# Recognition of the Ribosome-Associated Translation Inhibitor RaiA by a Three-Helix Minibinder

The target is the ribosome-associated translation inhibitor RaiA from Candidatus Chromulinivorax destructor.

Target sequence: MIIALISYVLFNKGYFMHIKITYRAMDHSATIEKYVRAEVATFEQLFKREEGKPSVEVILQGHTKENHFTVEFVVKSGAYSASARVEGKDVFATIHDATHNITQQIIKQKGKMLDKEHHRPKMQ

Starting binder sequence: DEDAPLTRAEFREYKRRMLRIVRRNAIADGDDPDAAVREVSRFLDRRWREGKFTGIHLLLVRA

In silico complex, binder last:
């Protein structure tokens, strides 16, 4: 059984990521799922020109007695890798912060390649 | 600039693109798309008021 249809249905462009979303100690919410998948979809733009298929794992963990959440992203591709773990009281805000963190890491890695292409070493 | 705050017009573009995806996901899953969009829209507007959008978010939607 192949369970990659979520990525195919969402994009319908022949692009494809290995996406795994895990919920721990929290209720699954339809809206949380829609939002997480929307954020992950924007990640795909970061890897569109890379070789191989990137993978994204998202772990959402509830701490119901403490009324907070942990969101962990682990992203790997042929050229880049990044991980982030963020805690917060609002699951949407925590997802948003984790996405920002991951994106910053990937953008920084891409910036090193850009500097090399210009043949201009950075001054210290 | 990846750290520069978004303008209001830039945030509206980001929000429009994100909510379009949220709506499509809800429709594909057989869920109420208006409810999903409304809830995420309220969240995005709140984060805009908190100043939590920068050029990084714009890069994600313009690629």
């Amino acid at each position: 059984m192949i369970i990659a249809l979520i990525s195919y249905v969402l994009f319908n462009k022949g692009y494809f990521m290995h996406i795994k979303i895990t919920y721990r100690a929290m209720d699954h919410s339809a809206t949380i799922e829609k939002y997480v998948r929307a954020e992950v979809a924007t990640f795909e733009q970061l890897f569109k020109r890379e070789e191989g298929k990137p993978s994204v794992e998202v772990i959402l963990q509830g701490h119901t007695k403490e009324n907070h959440f942990t969101v962990e992203f682990v992203v790997k591709s042929g050229a880049y890798s990044a991980s982030a773990r963020v805690e917060g009281k609002d699951v949407f805000a925590t997802i948003h912060d984790a996405t920002h963190n991951i994106t910053q890491q990937i953008i920084k890695q891409k910036g090193k390649m850009l500097d090399k292409e210009h043949h201009r070493p950075k001054m210290q | 600039d990846e750290d520069a705050p978004l303008t209001r017009a830039e945030f509206r573009e980001y929000k429009r693109r994100m909510l379009r995806i949220v709506r499509r996901n809800a429709i594909a899953d057989g869920d109420d798309p208006d409810a999903a969009v409304r809830e995420v829209s309220r969240f995005l507007d709140r984060r805009w008021r908190e100043g939590k959008f920068t050029g990084i978010h714009l890069l994600l939607v313009r690629a």

Everything reported here, structures and outcomes alike, was computed by a model that scores the interface; none of it was measured.

## Helix 1 and the target's Lys34 and Arg37

Trial 1 put tryptophan in place of Asp29 and phenylalanine in place of Ala36. The pair was predicted to be harmful, ranking plainly below the baseline, which was the starting design. Asp29, late in the binder's helix 1, had formed salt bridges with the target's Lys34 and Arg37. Trp29 packed against Glu33 and Lys34 instead, with no charge to offer. On helix 2, Phe36 gained packing on Thr31, Lys34 and Phe92, where Ala36 had only grazed Thr31. Losing the charge pairing probably cost more than the added aromatic surface returned.

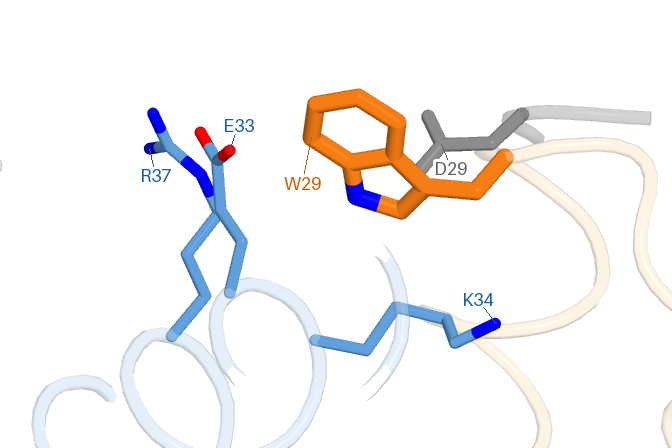
Tryptophan (orange) in place of the binder's Asp29 (gray), with the target's Glu33, Lys34 and Arg37 in blue. The close-ups each come from a single predicted structure, whose polar contacts are dashed; the text counts only contacts that most of the models share.

Trial 2 introduced arginine in place of Met18 and phenylalanine in place of Arg47, and ranked far lower than the baseline. Met18, on helix 1, had packed on the target's Ala38 and Glu39; Arg18 formed a salt bridge with Glu39 and a hydrogen bond to Thr42. Arg47, on helix 2, had paired with Asp97 and hydrogen-bonded to His96, whereas Phe47 could only pack, on Phe92, Ala93 and His96. The whole binder shifted, and Asp29 lost its contact with Lys34. The missing positive charge at position 47 may have contributed, but the two changes cannot be separated.

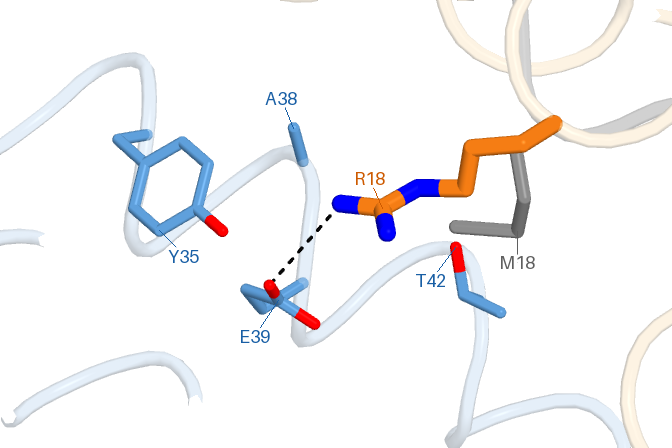
Arginine in place of the binder's Met18, with the old binder laid onto the new pose and the target's Tyr35, Ala38, Glu39 and Thr42 shown.

Trial 3 combined alanine in place of Asp29 with valine in place of His57, and was predicted to be very harmful. The model could not place this variant with confidence, so there are no new contacts to read. What was removed is clear: the acid facing Lys34 and Arg37, and a helix 3 histidine that had hydrogen-bonded to the target's His96 and packed on His96 and His100. Neither replacement has a polar side chain, which may be why the interface was not sustained.

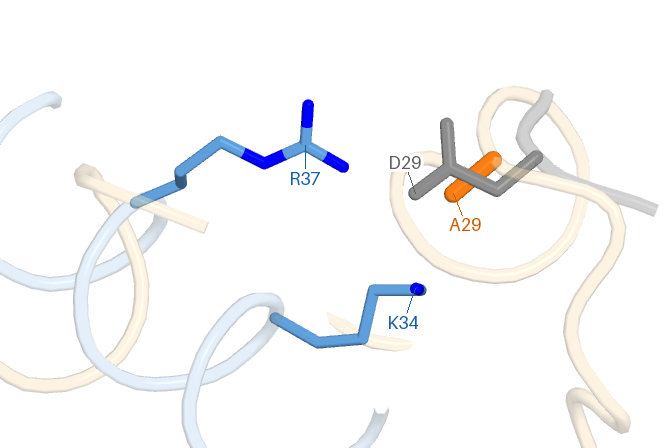
Alanine in place of the binder's Asp29, with the variant laid onto the earlier design's pose beside the target's Lys34 and Arg37.

## The Thr31 contact and the outer edge

Trial 4 set phenylalanine in place of Tyr14 and proline in place of Glu39; the result ranked far below the baseline. Tyr14, on helix 1, had only brushed the target's Glu39 and His96, and Phe14 touched nothing steadily. Glu39, on helix 2, had hydrogen-bonded to Thr31 and packed on Thr31 and Phe92, but Pro39 kept only the Thr31 packing. Farther away, Leu60 lost contact with Leu46 and Thr103. Proline fits poorly within helices, so it may have disturbed more than its own contact.

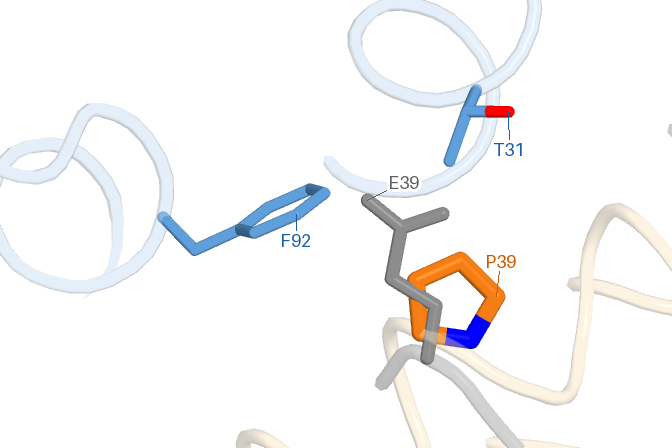
Proline in place of the binder's Glu39, with the target's Thr31 and Phe92.

Trial 5 tried phenylalanine in place of Glu2 and serine in place of Ala26, and was predicted to be harmless, ranking about level with the baseline. In the binder's opening loop, Phe2 packed on the target's Ile107, which Glu2 had merely grazed. On helix 1, Ser26 packed on Lys34 just as Ala26 had. The extra contact at this edge apparently added little. The baseline stayed as it was.

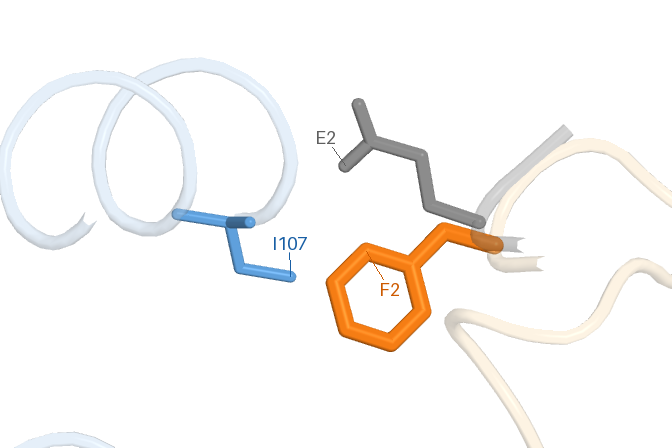
Phenylalanine in place of the binder's Glu2, with the target's Ile107.

## Tyr35 and the histidine pair

Trial 6 placed isoleucine in place of Val40 and aspartate in place of His57. Together they were predicted to be helpful, and the design ranked higher. On helix 2, Val40 had packed on the target's Tyr35; the larger Ile40 also reached Thr31 and Lys34. On helix 3, Asp57 hydrogen-bonded to both His96 and His100, where His57 had bonded only to His96. Phe43 lost its packing on His96. An acidic group seems well suited to a pair of histidines, though the gain cannot be divided between the changes. Ile40 and Asp57 were carried forward in the new baseline.

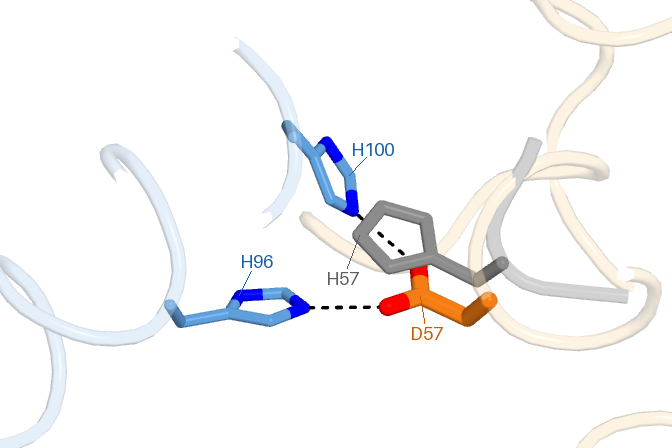
Aspartate in place of the binder's His57, with the target's His96 and His100.

## The core of helix 2 and its neighbors

Trial 7 tested serine in place of Arg47 and glutamine in place of Leu60, and ranked far lower. Arg47 had paired with the target's Asp97, hydrogen-bonded to His96 and to the backbone of Ala93, and packed on Ala93. Leu60, on helix 3, had packed on Thr42, Leu46 and Thr103. The model gave no reliable placement for the variant. Serine is short and uncharged, and glutamine is polar where a greasy side chain had been; either could have hurt.

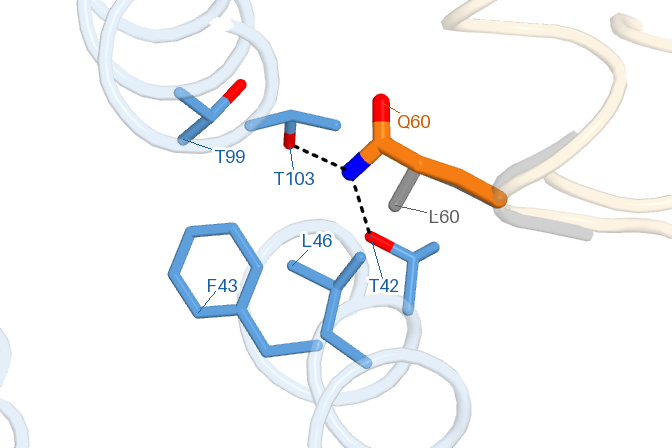
Glutamine in place of the binder's Leu60, with the target's Thr42, Phe43, Leu46, Thr99 and Thr103.

Trial 8 paired tryptophan in place of Arg24 with leucine in place of Phe43, a combination predicted to be very harmful. Arg24, on helix 1, had no steady contact with the target. Phe43, on helix 2, had packed on Tyr35, Phe92 and Ala93. Again the variant could not be placed confidently. Leucine is greasy but lacks the aromatic ring, a plausible cause, although Trp24 was never tested alone.

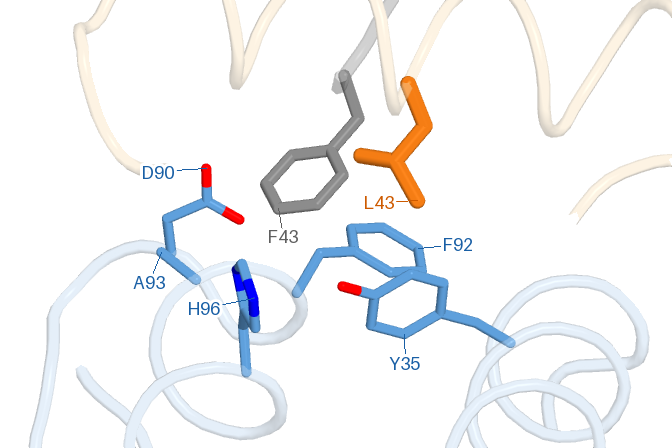
Leucine in place of the binder's Phe43, with the target's Tyr35, Asp90, Phe92, Ala93 and His96.

Trial 9 brought glutamine in place of Glu39 and methionine in place of Phe43. It, too, ranked far below the baseline. Gln39 kept the hydrogen bond to the target's Thr31 and the packing there. Met43 still packed on Tyr35 and Phe92 but lost Ala93, while Asp29 lost its packing and salt bridge with Lys34. Binder residues Leu60 and Ala63 gained packing on Phe43 and Gln45. Loss of the aromatic ring may have mattered, but these modest local differences do not fully explain so large a drop.

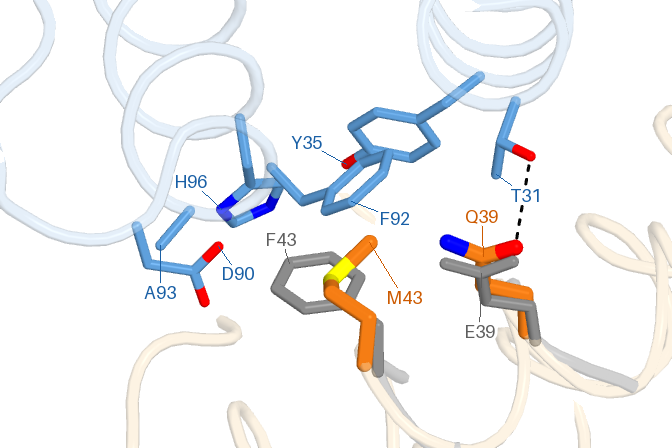
Methionine in place of the binder's Phe43 and glutamine in place of Glu39, with the target's Thr31, Tyr35, Asp90, Phe92, Ala93 and His96.

Trial 10 exchanged Phe43 for tyrosine and put aspartate in place of Arg46, and the prediction was again strongly harmful. Tyr43 packed only on the target's Phe92, losing Tyr35 and Ala93. Arg46, also on helix 2, had formed a salt bridge with Asp90; Asp46 made no steady contact. Some packing by helix 3 and the binder's tail was gained, but Ile56 lost Gln104. An acid cannot pair with Asp90 as arginine did, and tyrosine adds a polar group to a greasy contact, so both changes are suspects.

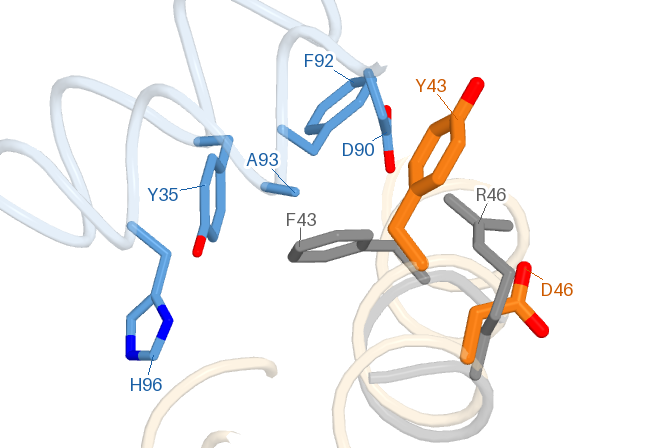
Tyrosine in place of the binder's Phe43 and aspartate in place of Arg46, with the target's Tyr35, Asp90, Phe92, Ala93 and His96.

## Helix 3 and the supporting polar contacts

Trial 11 installed lysine in place of Ala36 and phenylalanine in place of Ile56, and ranked far lower. Ala36 had only skimmed the target's Lys34, while Ile56, on helix 3, had packed on His100, Thr103 and Gln104. No dependable pose emerged for the variant. Lysine would bring like charge toward Lys34, and phenylalanine is bulkier than isoleucine; the trial does not show which mattered.

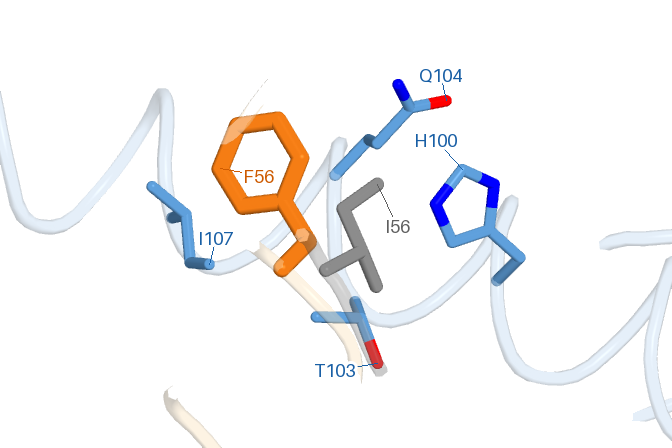
Phenylalanine in place of the binder's Ile56, with the target's His100, Thr103, Gln104 and Ile107.

Trial 12 set isoleucine in place of Arg20 and tryptophan in place of Asp29. This was predicted to be very harmful. On helix 1, neither Arg20 nor Ile20 held a steady contact. Trp29 packed on the target's Arg37 but gave up the salt bridges with Lys34 and Arg37, and Asn25 lost its packing on Arg37. With position 20 idle, the missing negative charge at position 29 is the likelier cause, consistent with trial 1.

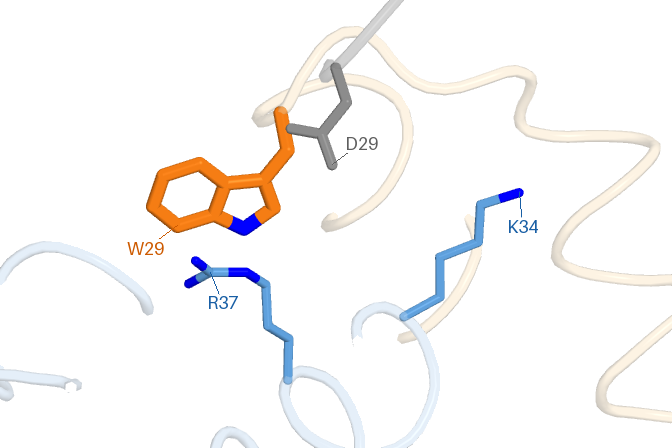
Tryptophan in place of the binder's Asp29, with the target's Lys34 and Arg37.

Trial 13 used arginine in place of Glu39 and isoleucine in place of Arg62, and ranked plainly lower. Arg39 packed on the target's Thr31 and Phe92 but lost the hydrogen bond to Thr31. On helix 3, the backbone of Arg62 had hydrogen-bonded to Gln45, a contact absent with Ile62. Asp29 also lost its salt bridge with Arg37, though Tyr14 gained a hydrogen bond to the target's Glu39. Packing apparently did not make up for the lost polar contacts.

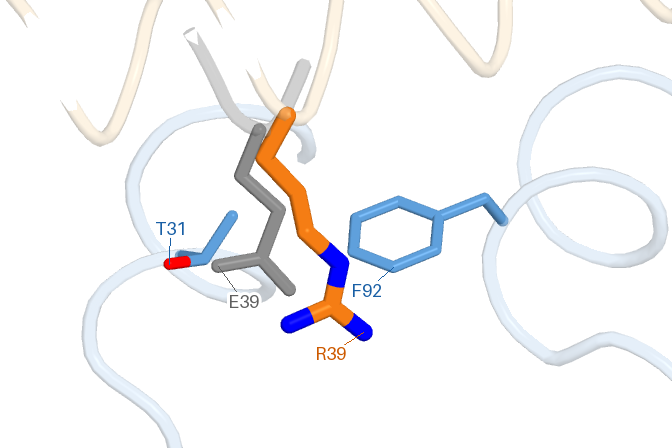
Arginine in place of the binder's Glu39, with the target's Thr31 and Phe92.

## Asp97, Arg37 and Ala38

Trial 14 returned valine in place of Ile40 and put threonine in place of Arg47; the outcome was far below the baseline. Val40 packed only on the target's Tyr35, losing Thr31 and Lys34. Thr47 merely grazed Ala93 and His96. Lys52 moved in to pack on Asp97, with its backbone hydrogen-bonding to His96, but Phe43 lost Tyr35 and Ala93. Threonine has no charge to pair with Asp97, which probably contributed.

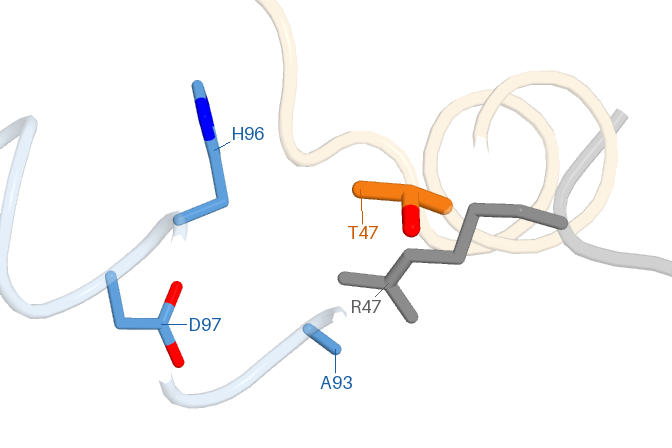
Threonine in place of the binder's Arg47, with the target's Ala93, His96 and Asp97.

Trial 15 substituted leucine in place of Asn25 and isoleucine in place of Phe53, and was predicted to be helpful, ranking higher than the baseline. Asn25, on helix 1, had packed on the target's Arg37; Leu25 packed on both Arg37 and Ala38. In the loop before helix 3, Ile53 only skimmed His96, on which Phe53 had packed. Ala63 gained packing on Gln45. Leucine's greasy side chain suits Ala38, a likely but unisolated source of the gain. Leu25 and Ile53 joined Ile40 and Asp57 in the new baseline.

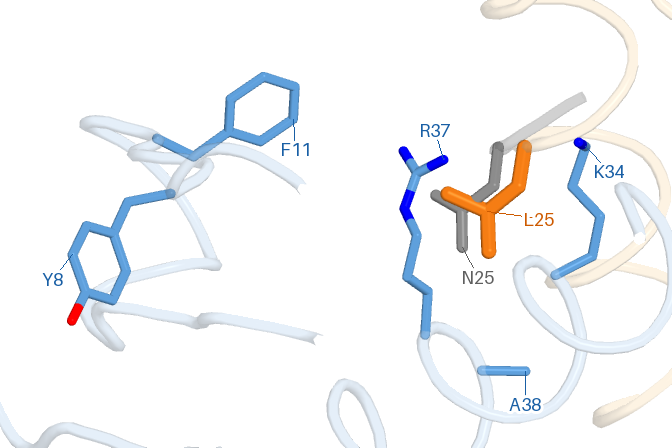
Leucine in place of the binder's Asn25, with the target's Tyr8, Phe11, Lys34, Arg37 and Ala38.

Trial 16 tried lysine in place of Leu25 and serine in place of Arg47. The combination ranked far lower, and the model did not settle on a trustworthy pose. The baseline's Leu25 had packed on the target's Arg37 and Ala38, and Arg47 had held Ala93, His96 and Asp97. Lysine would bring like charge toward Arg37, while serine removes the charge facing Asp97; both are plausible faults.

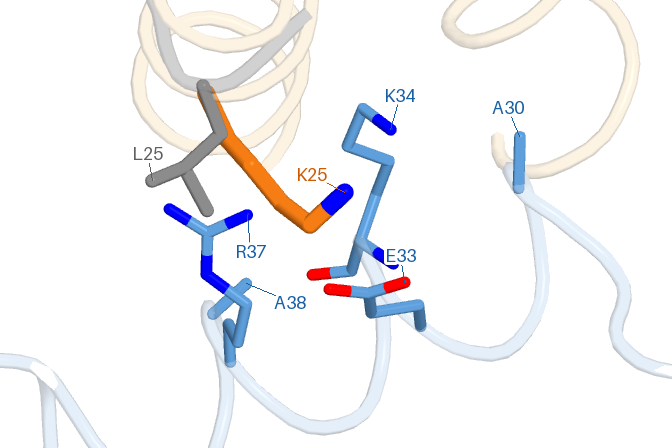
Lysine in place of the binder's Leu25, with the variant laid onto the earlier design's pose beside the target's Ala30, Glu33, Lys34, Arg37 and Ala38.

## Greasy contacts on helices 2 and 3

Trial 17 placed leucine in place of Ile40 and valine in place of Ala63, and was predicted to be harmless, with a rank about equal to the baseline's. Leu40 kept its packing on the target's Thr31 and Tyr35 and added Phe92. In the tail, Val63 only grazed Gln45, on which Ala63 had packed, while Met18 gained Tyr35. Leucine and isoleucine are similar in size and greasiness, which fits the small effect. Neither change was carried forward.

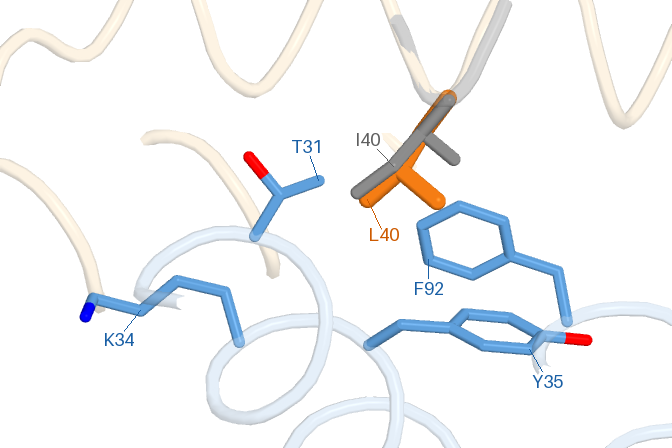
Leucine in place of the binder's Ile40, with the target's Thr31, Lys34, Tyr35 and Phe92.

Trial 18 put leucine in place of Asp57 and isoleucine in place of Leu60, and ranked far lower. Leu57 packed on the target's His96 and His100 but lost the hydrogen bonds to both. Ile60 kept the packing on Thr42, Leu46 and Thr103. Elsewhere, Arg47 lost its hydrogen bond to His96, and Ile56 lost Thr103. The lost polar group at position 57 is the clearer suspect, though the pairing leaves room for doubt.

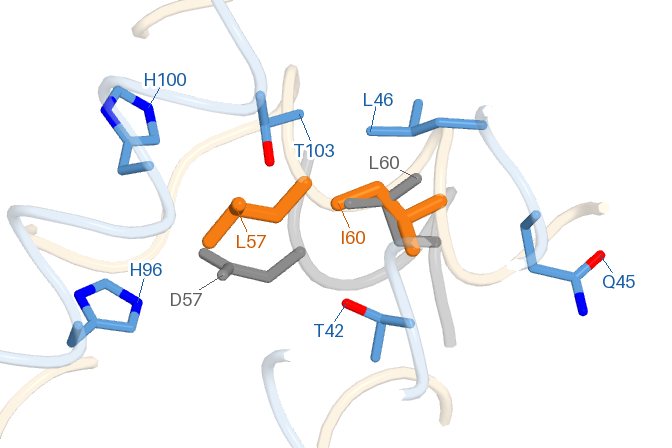
Isoleucine in place of the binder's Leu60 and leucine in place of Asp57, with the target's Thr42, Gln45, Leu46, His96, His100 and Thr103.

The best design overall was the one from trial 15, carrying Leu25, Ile40, Ile53 and Asp57. It was predicted to rank far above the starting design.

Final binder sequence: DEDAPLTRAEFREYKRRMLRIVRRLAIADGDDPDAAVREISRFLDRRWREGKITGIDLLLVRA

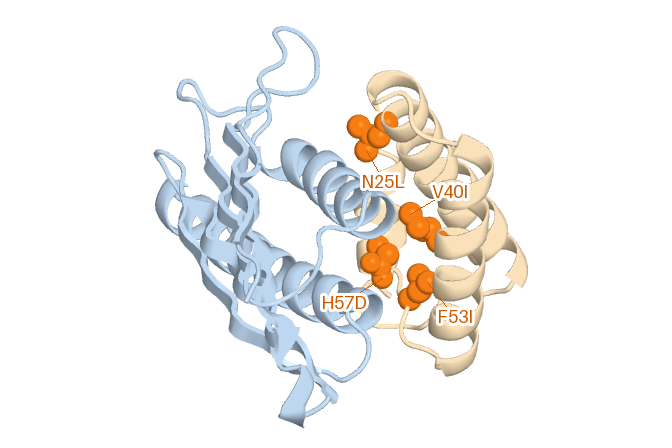
The whole final complex, with the target in pale blue, the binder in pale orange, and the side chains that differ from the start as orange spheres.

## What this target wants from a binder

The predictions favor a binder that matches charge at the rim and keeps greasy side chains between. On helix 1, position 29 should be acidic to face the target's Lys34 and Arg37: tryptophan and alanine there always accompanied a lower rank. Position 25 appears to favor leucine against Arg37 and Ala38, while lysine is best avoided.

On helix 2, the predictions favor arginine at position 47, facing Asp97 and His96; phenylalanine, serine and threonine all coincided with large losses. Arginine at 46 suits Asp90. Phenylalanine at 43 is favored over leucine, methionine and tyrosine, and glutamate at 39 over proline, glutamine and arginine. Position 40 wants a greasy side chain, with isoleucine and leucine about equally acceptable.

On helix 3, aspartate at 57 suits His96 and His100, whereas valine and leucine lack its polar group. Leucine at 60 and isoleucine at 56 are the safer choices for the greasy contacts around Thr103. The edge is more forgiving, as the changes at positions 2, 26 and 63 suggest.

Because every trial joined two changes, these preferences are firmest where several replacements at one position failed with different partners, as at 29, 43 and 47, and weakest where only one was tried, as at 46 and 56.